# Shaping a nanobody against a Bradyrhizobium DUF6894 protein

The starting design was a 125-residue nanobody that had no reliably defined position on its target, a DUF6894 domain-containing protein from Bradyrhizobium. All structures and binding effects described here were computed, and none is an experimental finding.

Target sequence: MPLYHFDIHHDGGVVIDDDGIDVVDVGAAETLALETLGQAILDDARNRRTGLTKIEVRDDEGRVVASACATVSLERLLLSED

Starting design: EVQLVESGGRLVRTGGSLRLSCAASGYTQLLSVMGWFRQAPGKEREVVAAIKLHGDSTWYADSVKGRFTISRDNAKNTVYLQMNSLKPEDTAVYYCARTRLGSSINVDESEYAYWGQGTQVTVSS

Folding the sequences together gives this model.
């Protein structure tokens, strides 16, 4: 099975995935990236945390073949009447 | 929703062996780290071992290297801690925990977002 790496970018930091994950094809890697992103958004919402998260998928030649990202934001409109 | 449940803690003799299990329910994030922590009475909780849920990366505290082995079975959403050559100083409540996303294997306690309730391990003389 092909090997893909999932680098995670958040709020100006990055965590490089040196190990990678074997999946059947790039479509499966894209699905895993999207599922991972969804869990991150859910966790952020449950903890009322905001910010940008991006997952970049690299193939075994180091090429970025896909990118999934999302931003969680919350604005309190009734408390901003200053 | 992620829930972690430890099991397998019991009383064993010095030199004995014990295997702890940590079953995860809900969504399992493969781009995260599971760790085993322990807290002895009157002491700070400390990391014992950690494993990435993908790849081959593991980490062990010096006090348990060569005696403890962390492993995973992703099909069962379960992480194990095999404890051999147990000593009285291994007596503690053992907790499993999981990081949110993409944490380094050398993650301190503050990186772990999800925690189990703990299982008691007692090693008698």
């Amino acid at each position: 099975m092909p090997l893909y790496h999932f680098d995670i970018h958040h709020d100006g930091g990055v965590v490089i995935d040196d190990d990678g994950i074997d999946v059947v094809d790039v479509g499966a890697a894209e699905t895993l990236a999207l599922e991972t992103l969804g869990q991150a958004i859910l966790d952020d919402a449950r903890n009322r945390r905001t910010g940008l998260t991006k997952i970049e998928v690299r193939d075994d030649e180091g090429r970025v073949v896909a990118s999934a990202c999302a931003t969680v934001s919350l604005e309190r409109l009734l408390l901003s009447e200053d | 929703e992620v829930q972690l449940v430890e099991s397998g803690g019991r009383l064993v003799r010095t030199g004995g062996s014990l295997r702890l299990s940590c079953a995860a329910s809900g969504y399992t994030q493969l781009l995260s780290v599971m760790g085993w922590f322990r807290q002895a009475p009157g002491k700070e909780r400390e990391v014992v071992a950690a494993i990435k849920l993908h790849g081959d990366s593991t980490w062990y505290a010096d006090s348990v290297k060569g005696r403890f082995t962390i492993s995973r079975d992703n099909a069962k959403n379960t992480v194990y801690l095999q404890m051999n050559s147990l000593k009285p100083e291994d007596t503690a409540v053992y907790y499993c925990a999981r990081t949110r996303l993409g944490s380094s294997i050398n993650v301190d306690e503050s990186e772990y977002a999800y925690w189990g309730q703990g299982t008691q391990v007692t090693v008698s003389s």

Residues are numbered sequentially along each chain, not by an antibody convention. Every change was made in the binder, and each candidate was built from and compared with the best design so far, called the reference.

## 1. G55L and Y114H

The first candidate put leucine in place of a CDR2 glycine and histidine in place of a CDR3 tyrosine, neither of which had assignable contacts. With these changes, predicted affinity decreased. No clear pose emerged to explain why, and both were discarded.

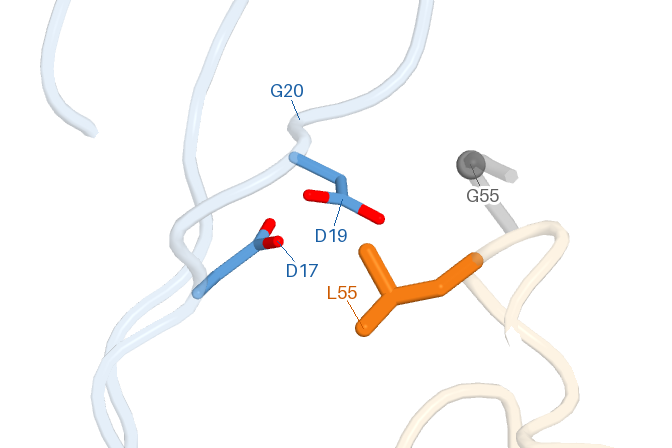
G55L is shown with the old residue in gray, the new side chain in orange and target D17, D19 and G20 in blue. The close-ups each come from a single predicted structure, whose polar contacts are dashed; the description keeps to bonds found in a majority of the models.

## 2. L31I and K52D

L31I moved a side-chain branch in CDR1, and K52D reversed a charge in CDR2, at positions with no established partners. Should both be made, recognition was expected to deteriorate. The binder remained unplaced, neither change could be blamed separately, and the reference stood.

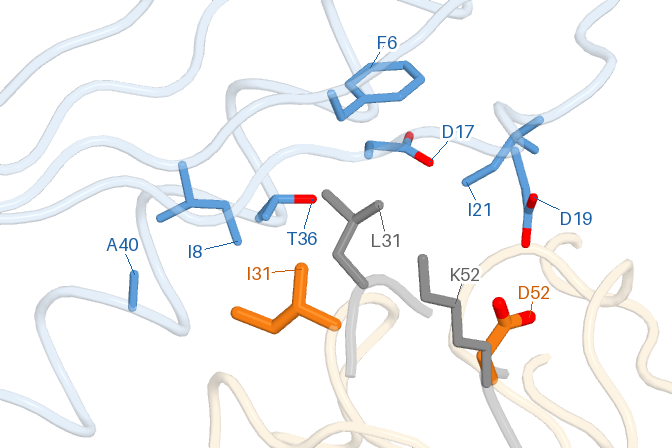
L31I and K52D are shown among target residues including F6, D17, D19 and T36.

## 3. H54Y, T99S and S104T

This candidate enlarged a CDR2 ring and exchanged two small hydroxyl residues in CDR3, all without known contacts. The computed call was that binding was down. The pose stayed too uncertain to suggest a cause, and the changes were dropped.

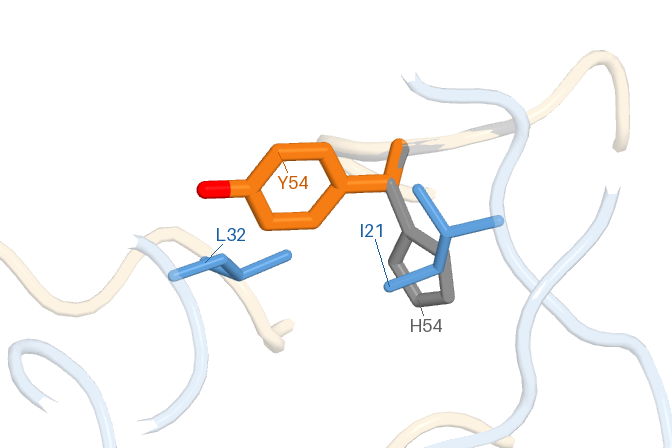
H54Y is shown near target I21 and L32, with the old binder laid onto the new pose.

## 4. Q29F and H54M

Two polar residues without defined partners, in CDR1 and CDR2, became hydrophobic. Modelled binding, given this pair, stayed about level. The added nonpolar surface did not settle the pose, and the reference was retained.

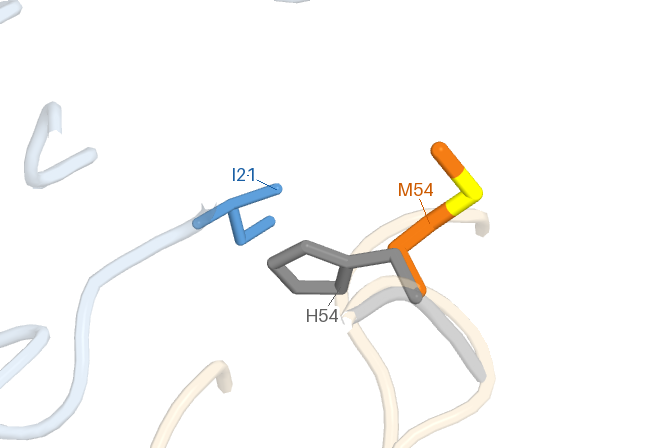
H54M is shown beside target I21, with the old binder laid onto the new pose.

## 5. H54Y and S104R

Tyrosine was tried again for H54, now with arginine for S104; the contacts of both old residues were still unknown. The computed result was essentially unaltered binding. No definite interface appeared, and neither change was kept.

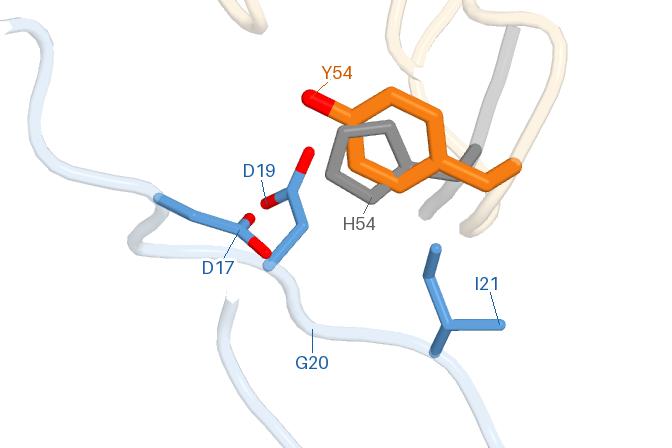
H54Y is shown with target D17, D19, G20 and I21.

## 6. Q29F

Q29, still without an assigned partner, was changed to phenylalanine on its own. In this event, affinity was predicted to stay roughly put. The ring only grazed target Q39, probably too lightly to matter, and the reference stood.

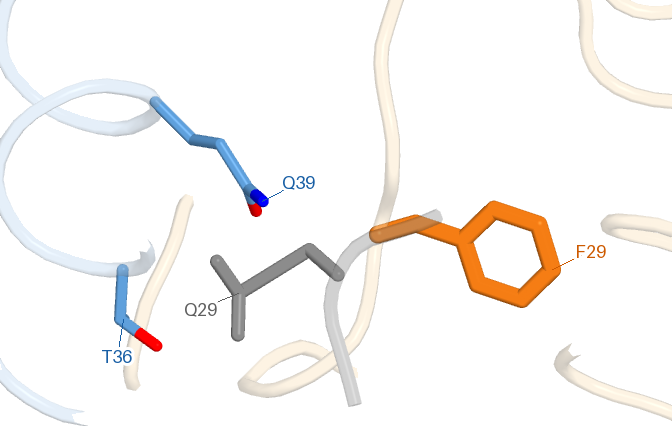
Q29F is shown with target T36 and Q39.

## 7. Y27F

This change removed the hydroxyl from a CDR1 tyrosine whose contacts were unresolved. Should it be made, recognition was expected to continue much as before. The binder again lacked a dependable pose, and tyrosine stayed.

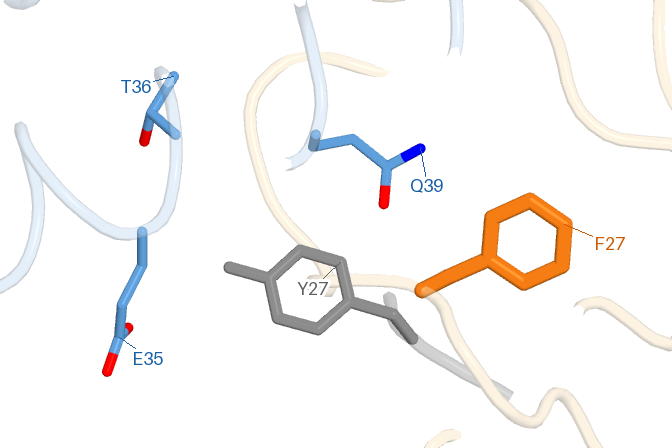
Y27F is shown with target E35, T36 and Q39.

## 8. H54Y, T99R and A113D

H54Y was combined with two opposite charges in CDR3, replacing residues with no known partners. Here the prediction was that binding was down. Without a settled pose the loss had no structural explanation, and the candidate was set aside.

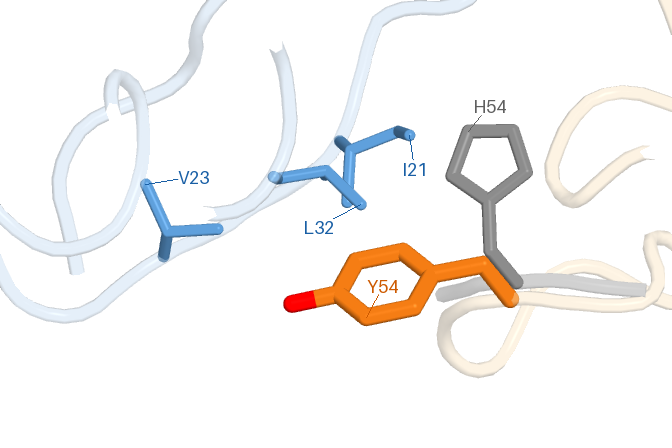
H54Y is shown near target I21, V23 and L32, with the old binder laid onto the new pose.

## 9. T99I

T99, early in CDR3 and without assigned contacts, became isoleucine, which is similarly branched but nonpolar. Predicted binding, given T99I, stayed about level. The pose remained undetermined, and the starting design was still the reference.

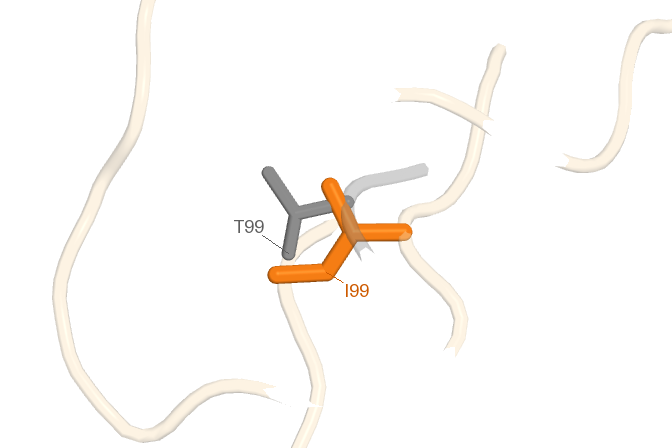
T99I is shown with no target residue close enough to be drawn.

## 10. L30P

In CDR1, proline replaced L30, which had no defined contacts. Tighter binding was computed, and this candidate became the reference. The binder now took a definite pose, with P30 resting against target I21 and L32. Proline restricts the backbone, so it may have favored a loop shape suited to this hydrophobic patch.

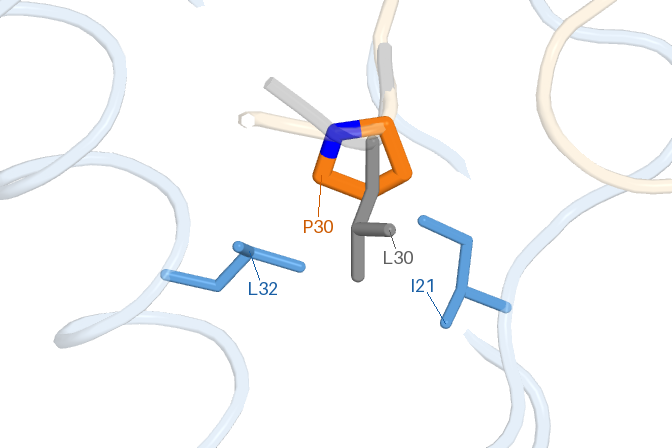
L30P is shown with target I21 and L32.

## 11. Q29I, H54E and S104R

Of the three residues changed, Q29 had lain against target T36, and S104 had brushed target V15. H54 had hydrogen-bonded to target D17 and packed against D17, G20 and I21. With all three changes, predicted affinity increased, and they were carried forward.

I29 now met target Q39, E54 lay against target L32, and R104 lightly touched target V15 and I16. Binder P30 left target I21 and gained T36 and Q39, while binder L31 reached target L32. The gain may have come from CDR1 settling along the target helix, though no single change could be credited.

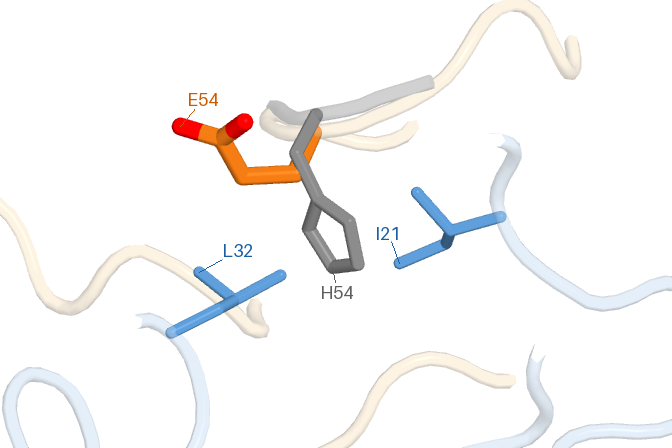
H54E is shown near target I21 and L32, with the old binder laid onto the new pose.

## 12. Y27Q and M34A

Both changes fell in CDR1, where Y27 had leaned on target Q39 and R46 and M34 had made no lasting target contact. Should both be made, recognition was expected to improve, and the pair entered the reference.

Q27 hydrogen-bonded to target Q39 and packed against Q39 and L42, while A34 likewise had no steady partner. Pairing two glutamine amides plausibly helped, but an indirect effect of the smaller residue 34 could not be excluded.

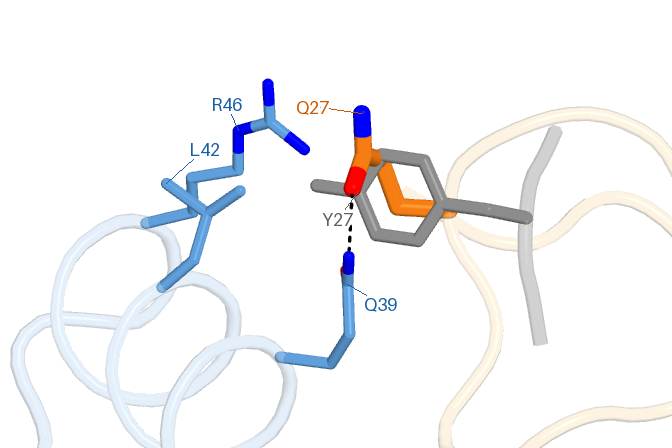
Y27Q is shown with target Q39, L42 and R46.

## 13. R104I

Isoleucine replaced R104, which in this reference made a hydrogen bond to the backbone of target I16 and a salt bridge with target D18. The computed call was that binding was down, so arginine stayed.

I104 packed against target V15 and D17, but its side chain could supply neither polar interaction. Binder R100 also lost its salt bridge with target D43 and its contact with target R49. The acidic target loop probably suited a positive side chain better than a hydrocarbon.

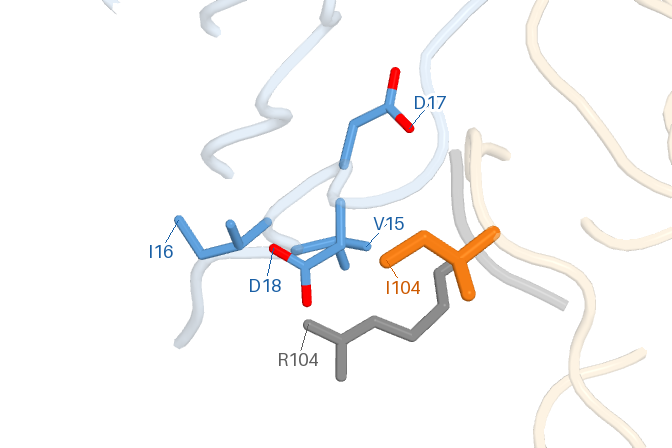
R104I is shown with target V15, I16, D17 and D18.

## 14. L31S, E54M and S103H

This candidate altered every CDR. L31 had nestled against target F6, L32 and T36, its backbone hydrogen-bonding to T36, and E54 had touched target L32. S103 had hydrogen-bonded to the backbone of target F6 and packed against I8 and D17. Modelled binding, given these changes, dropped sharply, and the reference stood.

No reliable pose survived. Serine may have left the leucine's hydrophobic site unfilled, and histidine may have crowded the target strand, but the three effects were not separated.

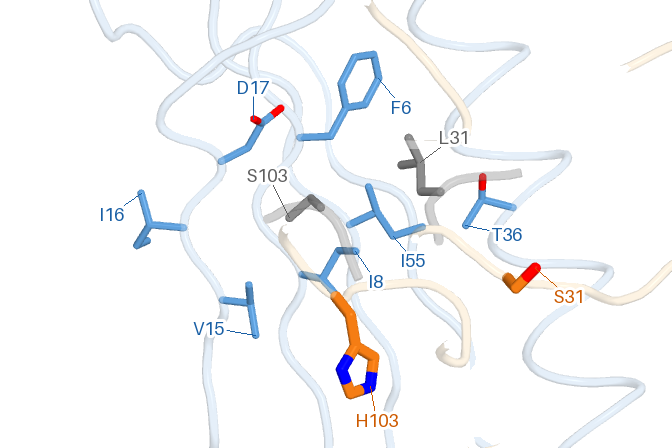
L31S and S103H are shown near target F6, I8, D17 and T36, with the variant laid onto the earlier design's pose.

## 15. P30A and G102S

Alanine replaced P30, which had rested on target T36 and Q39, and serine replaced G102, which had skimmed target I8. Computation gave tighter binding, and this candidate became the reference.

The A30 backbone hydrogen-bonded to target Q39, while S102 only brushed target I8 and V15. Binder Q27 lost its packing against target Q39, and binder L31 its backbone bond to target T36. The new hydrogen bond or the serine might have offset those losses, but the contacts did not clearly explain the gain.

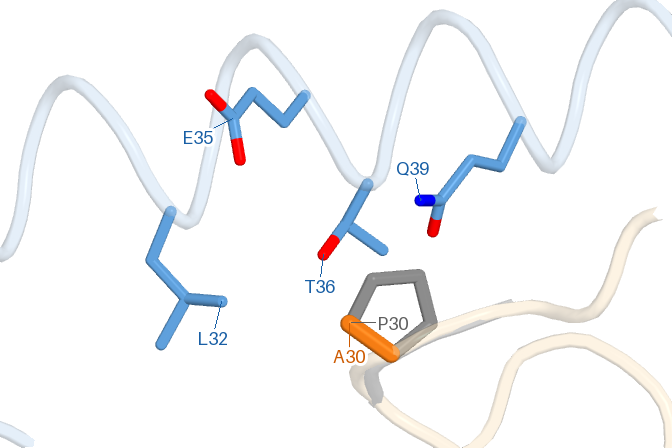
P30A is shown with target L32, E35, T36 and Q39.

## 16. I29Q, A30L and R104S

Three positions reverted to their starting residues. I29 had packed against target Q39, A40 and D43, the A30 backbone had bonded to target Q39, and R104 had only grazed target V15, I16 and D18. With these reversions, predicted affinity decreased greatly, and they were rejected.

The binder lost its defined pose. Disturbing two neighbors on the target helix was a plausible cause, although removing the arginine may also have contributed.

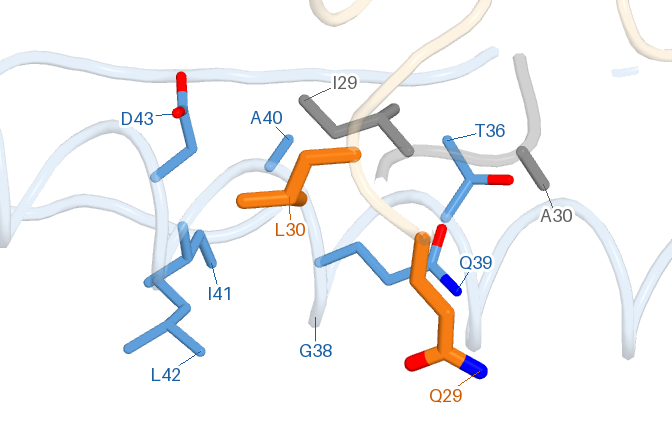
I29Q and A30L are shown near target T36, Q39, A40 and D43, with the variant laid onto the earlier design's pose.

## 17. I29Y and L31A

I29, seated against target Q39, A40 and D43, was enlarged, and L31, against target F6, L32 and T36, was shortened. Should both changes be made, recognition was expected to deteriorate severely, so the reference was kept.

The pose again became uncertain. Tyrosine may have been too bulky, or alanine too short to reach the hydrophobic patch. Both candidates that shrank L31 fared very poorly, though neither tested it alone.

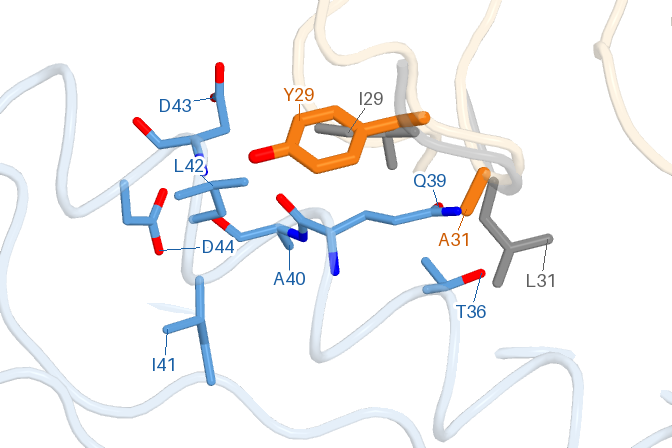
I29Y and L31A are shown near target T36, Q39, A40 and D43, with the variant laid onto the earlier design's pose.

## 18. A30P

Proline was restored in place of A30, whose backbone had bonded to target Q39. The predicted call was that binding was about flat, and alanine stayed.

P30 packed against target T36 and Q39, and binder Q27 regained its packing against Q39, apparently compensating for the hydrogen bond. Since the two residues performed alike when S102 was present, G102S may have mattered more than P30A in candidate 15.

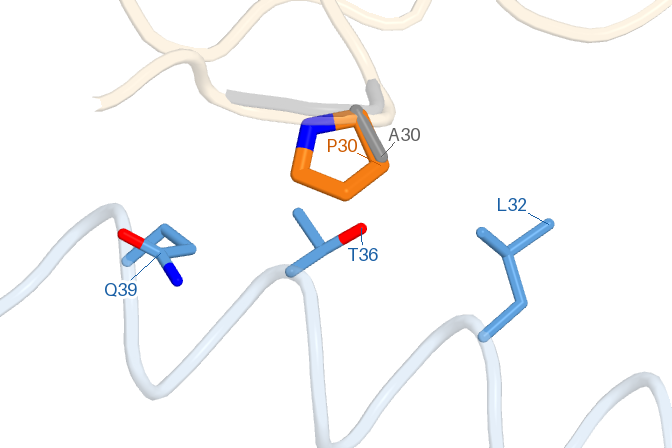
A30P is shown with target L32, T36 and Q39.

## The final design and what the target wants

The best design was candidate 15, predicted to bind far better than the start. It carried Y27Q, Q29I, L30A, M34A, H54E, G102S and S104R, and its modelled interface was well defined.

Final design: EVQLVESGGRLVRTGGSLRLSCAASGQTIALSVAGWFRQAPGKEREVVAAIKLEGDSTWYADSVKGRFTISRDNAKNTVYLQMNSLKPEDTAVYYCARTRLSSRINVDESEYAYWGQGTQVTVSS

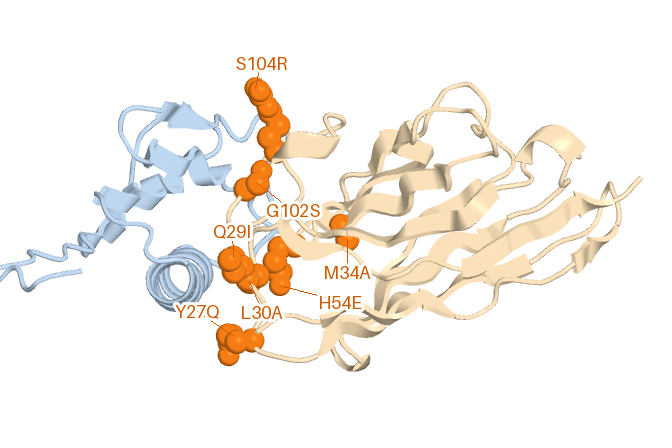
The final complex is shown with the target in pale blue, the binder in pale orange and side chains that differ from the start as orange spheres.

The predictions favored a CDR1 fitted along the target helix. That meant aliphatic side chains at binder positions 29 and 31, with isoleucine against target Q39, A40 and D43 and leucine against target F6, L32 and T36. Between them, a compact alanine or proline served about equally, while binder Q27 reached target L42.

Elsewhere, the favored design met target acids with positive or hydrogen-bonding groups. Binder K52 and R100 formed salt bridges with target D17 and D43, respectively, and R100 also bonded to target N47. Binder S57 bonded to target D19, Y114 to target D43, and the small S103 to the backbone of target F6. Binder L101 covered target I8 and A40, and E54 lay against target L32. None of these was tested alone, and like charges remained close between binder D56 and target D22, and binder R100 and target R49.

The predictions argued directly against replacing arginine with isoleucine at binder position 104, beside the acidic loop. From combined changes only, they also cautioned against shrinking L31, enlarging S103, reversing the charge of K52, placing glutamine or tyrosine at position 29, or restoring leucine at position 30.